# Designing a minibinder for a transglycosylase SLT domain-containing protein

The target is a transglycosylase SLT domain-containing protein from Candidatus Saccharibacteria.

Target sequence: MRPALLKPKVAAVEAHTSASPKAAVEAAGADVCEGFRPLVAKYDWNVDIAMAVMKAESGCRTNTLGRNTNGTNDAGLFQVNSIHDTTDRRYQPEHNVALAYKIYAARSKWDSSGWKAWSVCLNGKVKCY

Starting binder: MSEELKKKIEKRKKEMKKYLSPEVYKKNVKEIDEPIEKHGDDEEDEEDIEIFVMSYGIPKAKK

Every structure and binding outcome here is a computed prediction rather than a measurement.

## S55Y and K60Y

What do tyrosines do at binder positions 55, in helix 3, and 60, in the following loop? The variant is predicted to bind far worse than the start. Originally, S55 hydrogen-bonds to target R107 and K60 forms a salt bridge with target D74. With both replaced, the binder has no reliable placement, and neither swap can be singled out.

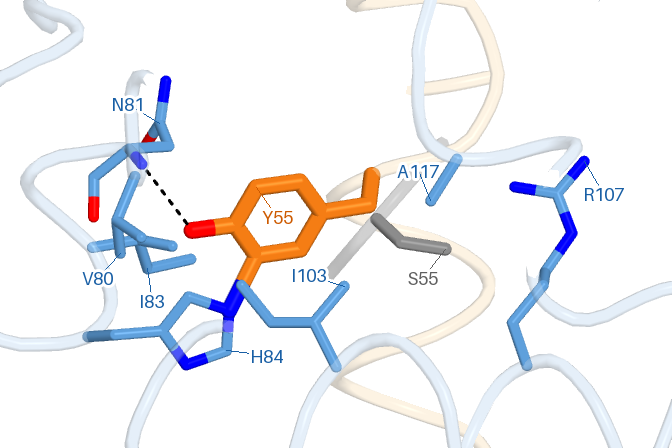
S55Y near target H84, I103 and R107, with the old side chain gray, the new one orange and target residues blue. Only one of the repeated predictions is pictured each time, with dashes for its possible hydrogen bonds; only those that persist from model to model count as bonds in the text.

## H39I and F52V

Does the binder suit isoleucine at 39, in helix 2, and valine at 52, in helix 3? This pair comes out far behind in the prediction. Both original rings rest against target W110, and F52 also meets target R107. Smaller, branched side chains may cover that surface poorly, though the new arrangement is too uncertain to tell.

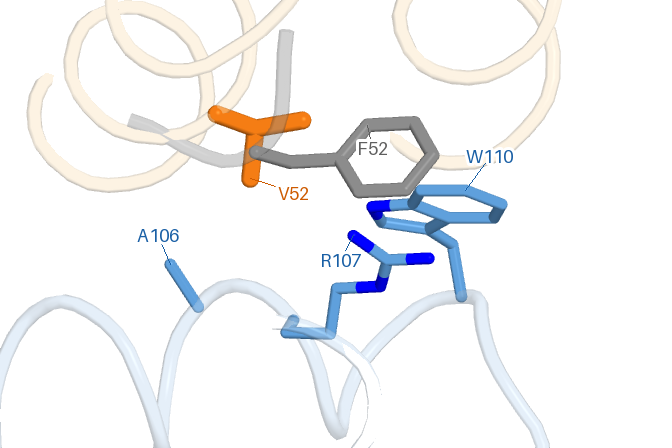
F52V beside target A106, R107 and W110.

## E31L and G57P

How about leucine in helix 2 and proline in the loop after helix 3? Predicted binding is far better, and this becomes the working design. Neither old residue had a steady contact. Now P57 lies against target A117, S119 and L122, while L31 grazes target R107, W110 and D111. Elsewhere, binder E15 and N28 gain hydrogen bonds to target N70 and R107, and binder Y56 loses one to target D111. Added nonpolar contact and a stiffer loop may both help, but the swaps share the credit.

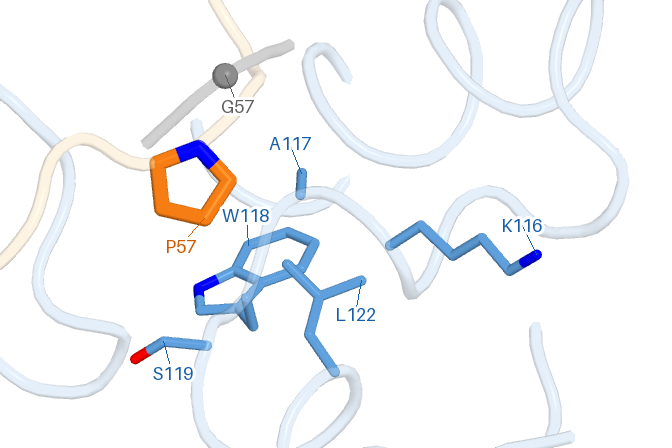
G57P near target A117, S119 and L122, with the old binder laid onto the new pose.

## Y19H and S55Y

What happens with histidine at 19, in helix 1, and tyrosine at 55? The variant falls far behind the working design in the prediction, with no dependable binding position. Binder Y19 had touched target T69 and N70, and S55 had bonded to target R107. Two poor variants now share S55Y, which casts suspicion on it.

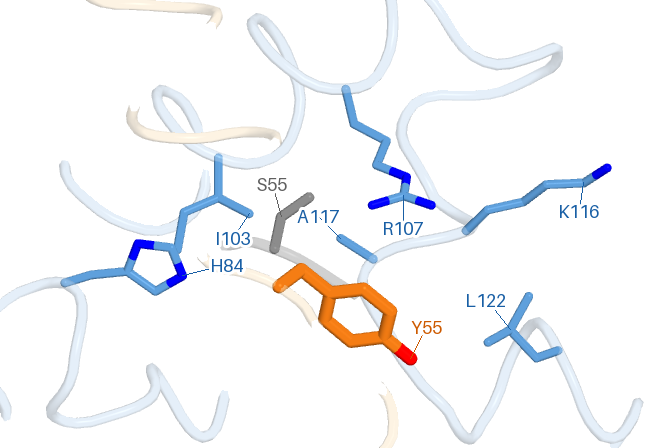
S55Y among target H84, I103, R107 and A117.

## S55F

Can position 55 take phenylalanine on its own? It is predicted to bind far worse, and its placement is uncertain. Phenylalanine adds a large ring and lacks the hydroxyl that serine offers target R107. Either crowding or the missing hydrogen bond could be responsible.

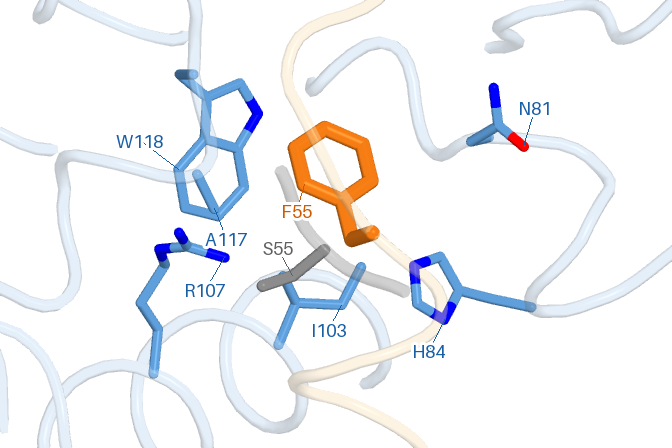
S55F among target H84, I103, R107 and W118.

## S55K and Y56F

What about lysine at 55, with phenylalanine next door in the loop? This variant comes out far behind in the prediction and finds no convincing fit. Before the swaps, S55 bonds to target R107 and Y56 leans on target R107 and L122. A long, positive lysine may sit badly beside that arginine, although its effect is not isolated.

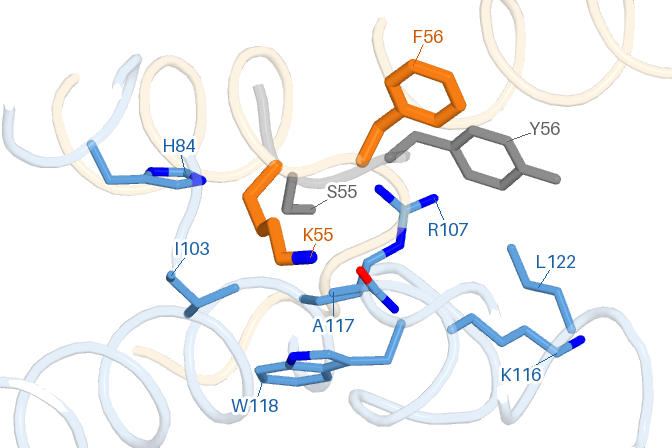
S55K and Y56F near target I103, R107 and L122, with the variant laid onto the earlier design's pose.

## P35W

How does tryptophan fare in place of the proline in helix 2? Modelled binding is far worse. Both residues contact target W110, and binder A61 loses its contact with target N68. That hardly explains so large a drop, though the bulky ring may be difficult to accommodate.

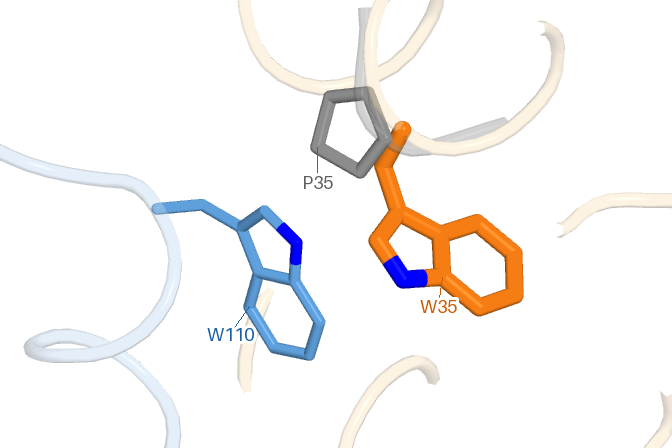
P35W beside target W110.

## D48E and F52Y

What comes of two conservative swaps in helix 3? Together they are predicted to bind far worse. E48 keeps the salt bridge to target K109 but no longer nestles against it. Y52 still meets target R107 and W110, without the earlier backbone hydrogen bond to R107. Binder N28 also loses its bond to that arginine, while the S55 backbone gains one. The longer side chains may shift the helix.

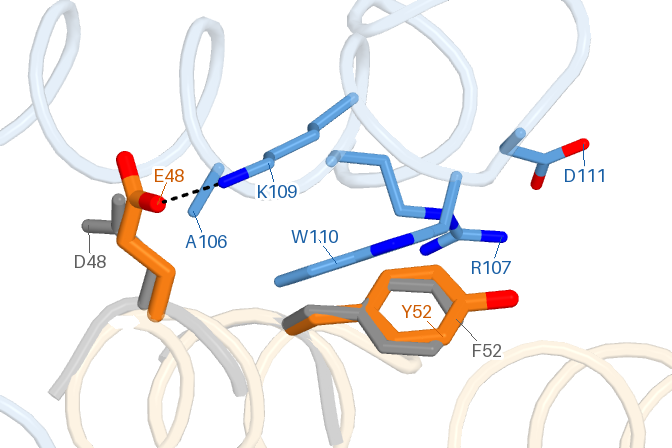
D48E and F52Y beside target R107, K109 and W110.

## Y56F and P59N

How does the loop respond to phenylalanine at 56 and asparagine at 59? The pair comes out ahead in the prediction and joins the working design. F56 stays against target R107 but leaves target L122. N59 gives up proline's backbone hydrogen bonds with target T69 and only brushes target N68 and N70. Meanwhile, binder F52 reaches target A106, and S55 adds packing and a backbone bond to target R107. Better seating of helix 3 may outweigh the loop's losses.

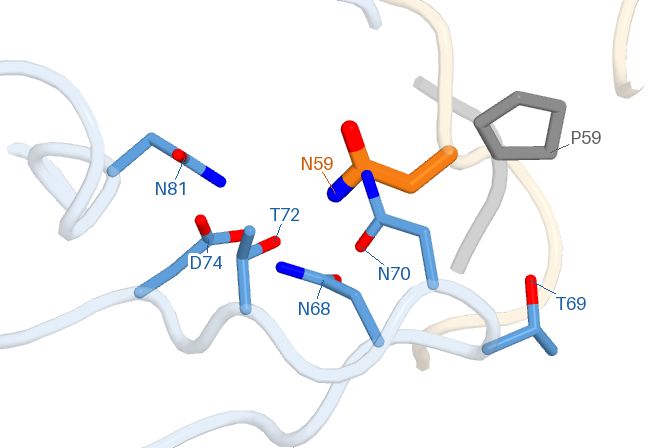
P59N near target N68, T69 and N70.

## F52Y and K63R

What if tyrosine at 52 accompanies arginine at the binder's C-terminus? Predicted binding is about the same, so neither is kept. Y52 retains contact with target A106, R107 and W110 and adds a hydrogen bond to the W110 backbone. R63 loses lysine's contacts with target E57 and Q79, including a salt bridge. These effects may cancel. Tyrosine looks tolerable here, hinting that D48E contributed to the earlier drop.

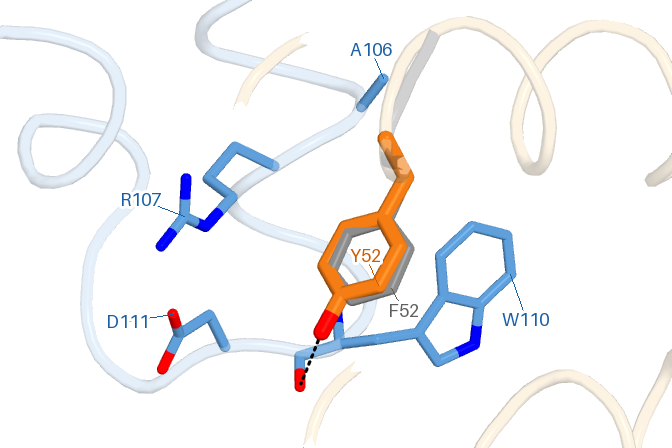
F52Y beside target A106, R107, W110 and D111.

## Y19H

Does histidine at 19 matter by itself? The prediction is essentially level, and tyrosine stays. Y19 rests on target N70, whereas H19 only skims target T69 and N70. This contact seems to count for little, which further implicates S55Y in their earlier pairing.

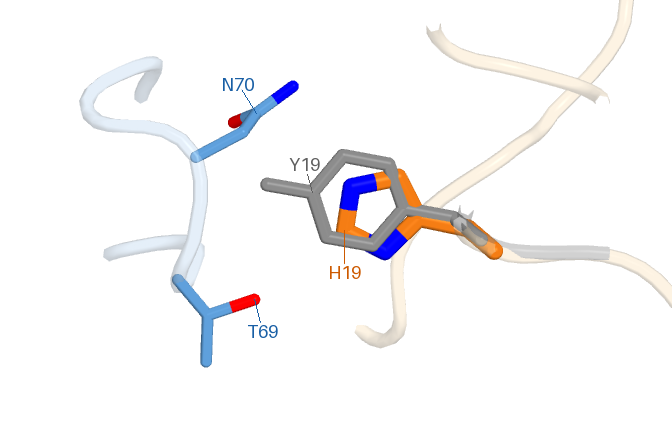
Y19H beside target T69 and N70.

## P35V

What does valine do at position 35? It is predicted to bind better and is carried forward. Like proline, it sits against target W110, but now binder H39 hydrogen-bonds to that tryptophan and L31 settles against target D111. Valine restores the backbone NH that proline lacks without tryptophan's bulk, which may let helix 2 fit more comfortably.

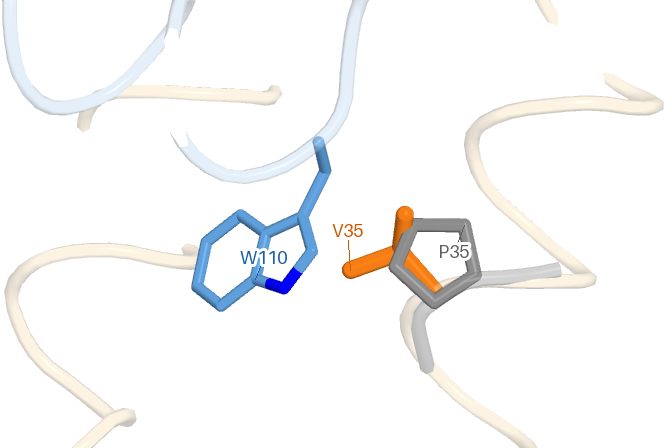
P35V next to target W110.

## R12H and I51E

How do histidine in helix 1 and glutamate in helix 3 fare together? They come out behind in the prediction. Position 12 makes only glancing contact with target I83 either way. E51 keeps isoleucine's contacts with target K102, I103 and A106 and adds a hydrogen bond to target H84, and more bonds appear elsewhere. The cost of placing a charge on a largely nonpolar patch may exceed those gains.

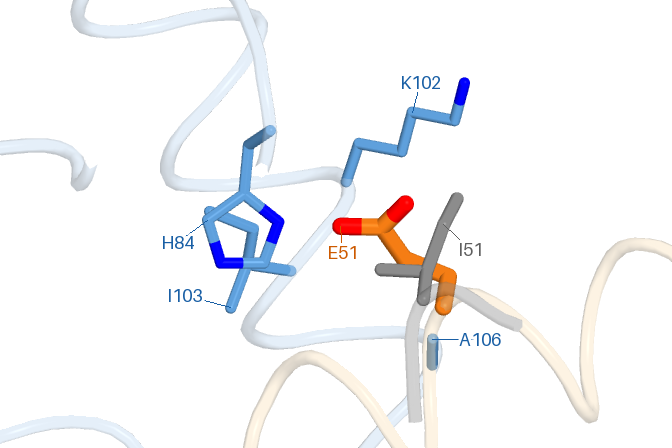
I51E among target H84, K102, I103 and A106.

## D48N and P57E

What follows from removing a negative charge in helix 3 and adding one in the loop? Modelled binding hardly moves, and the working design stands. N48 loses the salt bridge to target K109 but still touches it and W110. Binder E57 meets target S119 and L122, where proline met A117 and L122. Neither that salt bridge nor the proline appears essential, unless the swaps offset each other.

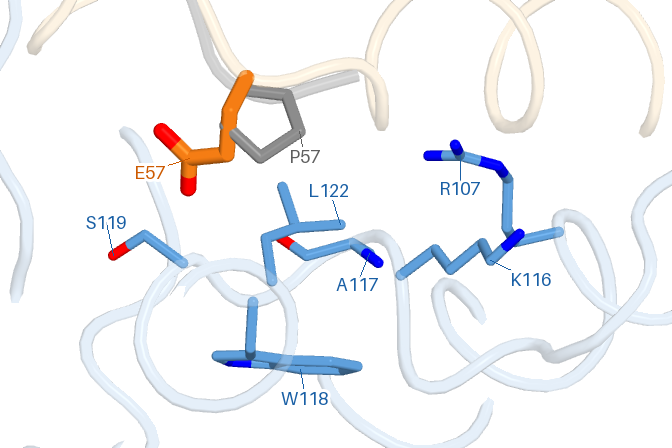
P57E near target A117, S119 and L122.

## S55A

Does position 55 need its hydroxyl? Alanine is predicted to bind about equally well, and serine is retained. The side-chain hydrogen bond to target R107 disappears, while the backbone bond and packing remain. Binder M54 gains a backbone bond to target H84, and P57 reaches target W118. Size therefore seems the likelier problem with tyrosine, phenylalanine and lysine.

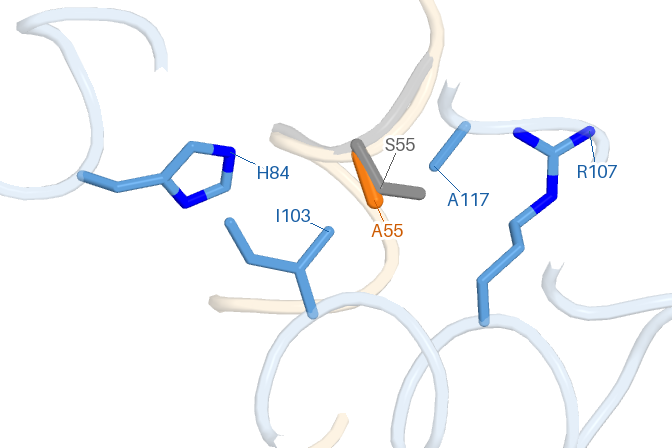
S55A among target H84, I103, R107 and A117.

## P57N and K60E

What do asparagine at 57 and a charge reversal at 60 do to the loop? The variant draws level in the prediction and is not adopted. N57 trades proline's contacts with target A117 and L122 for faint ones with A117 and S119. K60 only grazed target N68, and E60 has no consistent partner. This stretch appears tolerant.

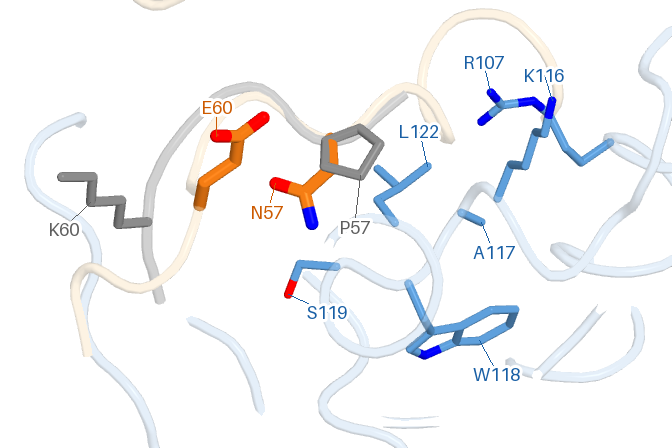
P57N and K60E with target A117, S119 and L122.

## The resulting design

The best design carries E31L, P35V, Y56F, G57P and P59N. It is predicted to bind far better than the start, with a confidently modelled interface.

Final binder: MSEELKKKIEKRKKEMKKYLSPEVYKKNVKLIDEVIEKHGDDEEDEEDIEIFVMSFPINKAKK

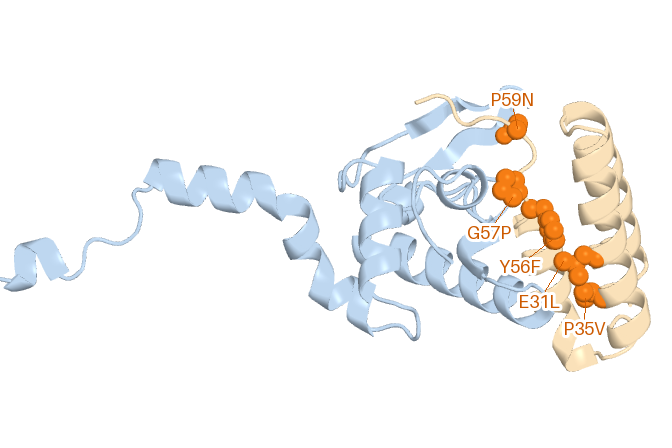
The whole final complex, with the target pale blue, the binder pale orange and side chains that differ from the start as orange spheres.

## What this target wants from a binder

The predictions favor a binder that surrounds target W110, here with V35, H39, D45, D48, I49 and F52. At binder position 35, compact valine is preferred to proline, and tryptophan is best avoided. Position 52 seems to want an aromatic ring, although valine was only tried alongside another swap.

Target R107 is the other focus, contacted by binder F52, S55 and F56. The clearest preference is a small residue at 55, either serine or alanine. Every variant with something larger there is predicted to bind far worse.

Along helix 3, the predictions appear to favor nonpolar I51 over glutamate against target K102, I103 and A106. Binder E47 pairs with target K102, and D45 and D48 with target K109. Paired swaps suggest that short length matters more than charge at 48.

Binder L31 and P57 arrive together with the largest predicted gain, and F56 and N59 with a further one, so both pairs are worth keeping. Even so, positions 19, 57, 60 and 63 accept substitutions with little predicted change, and they offer the most room to experiment.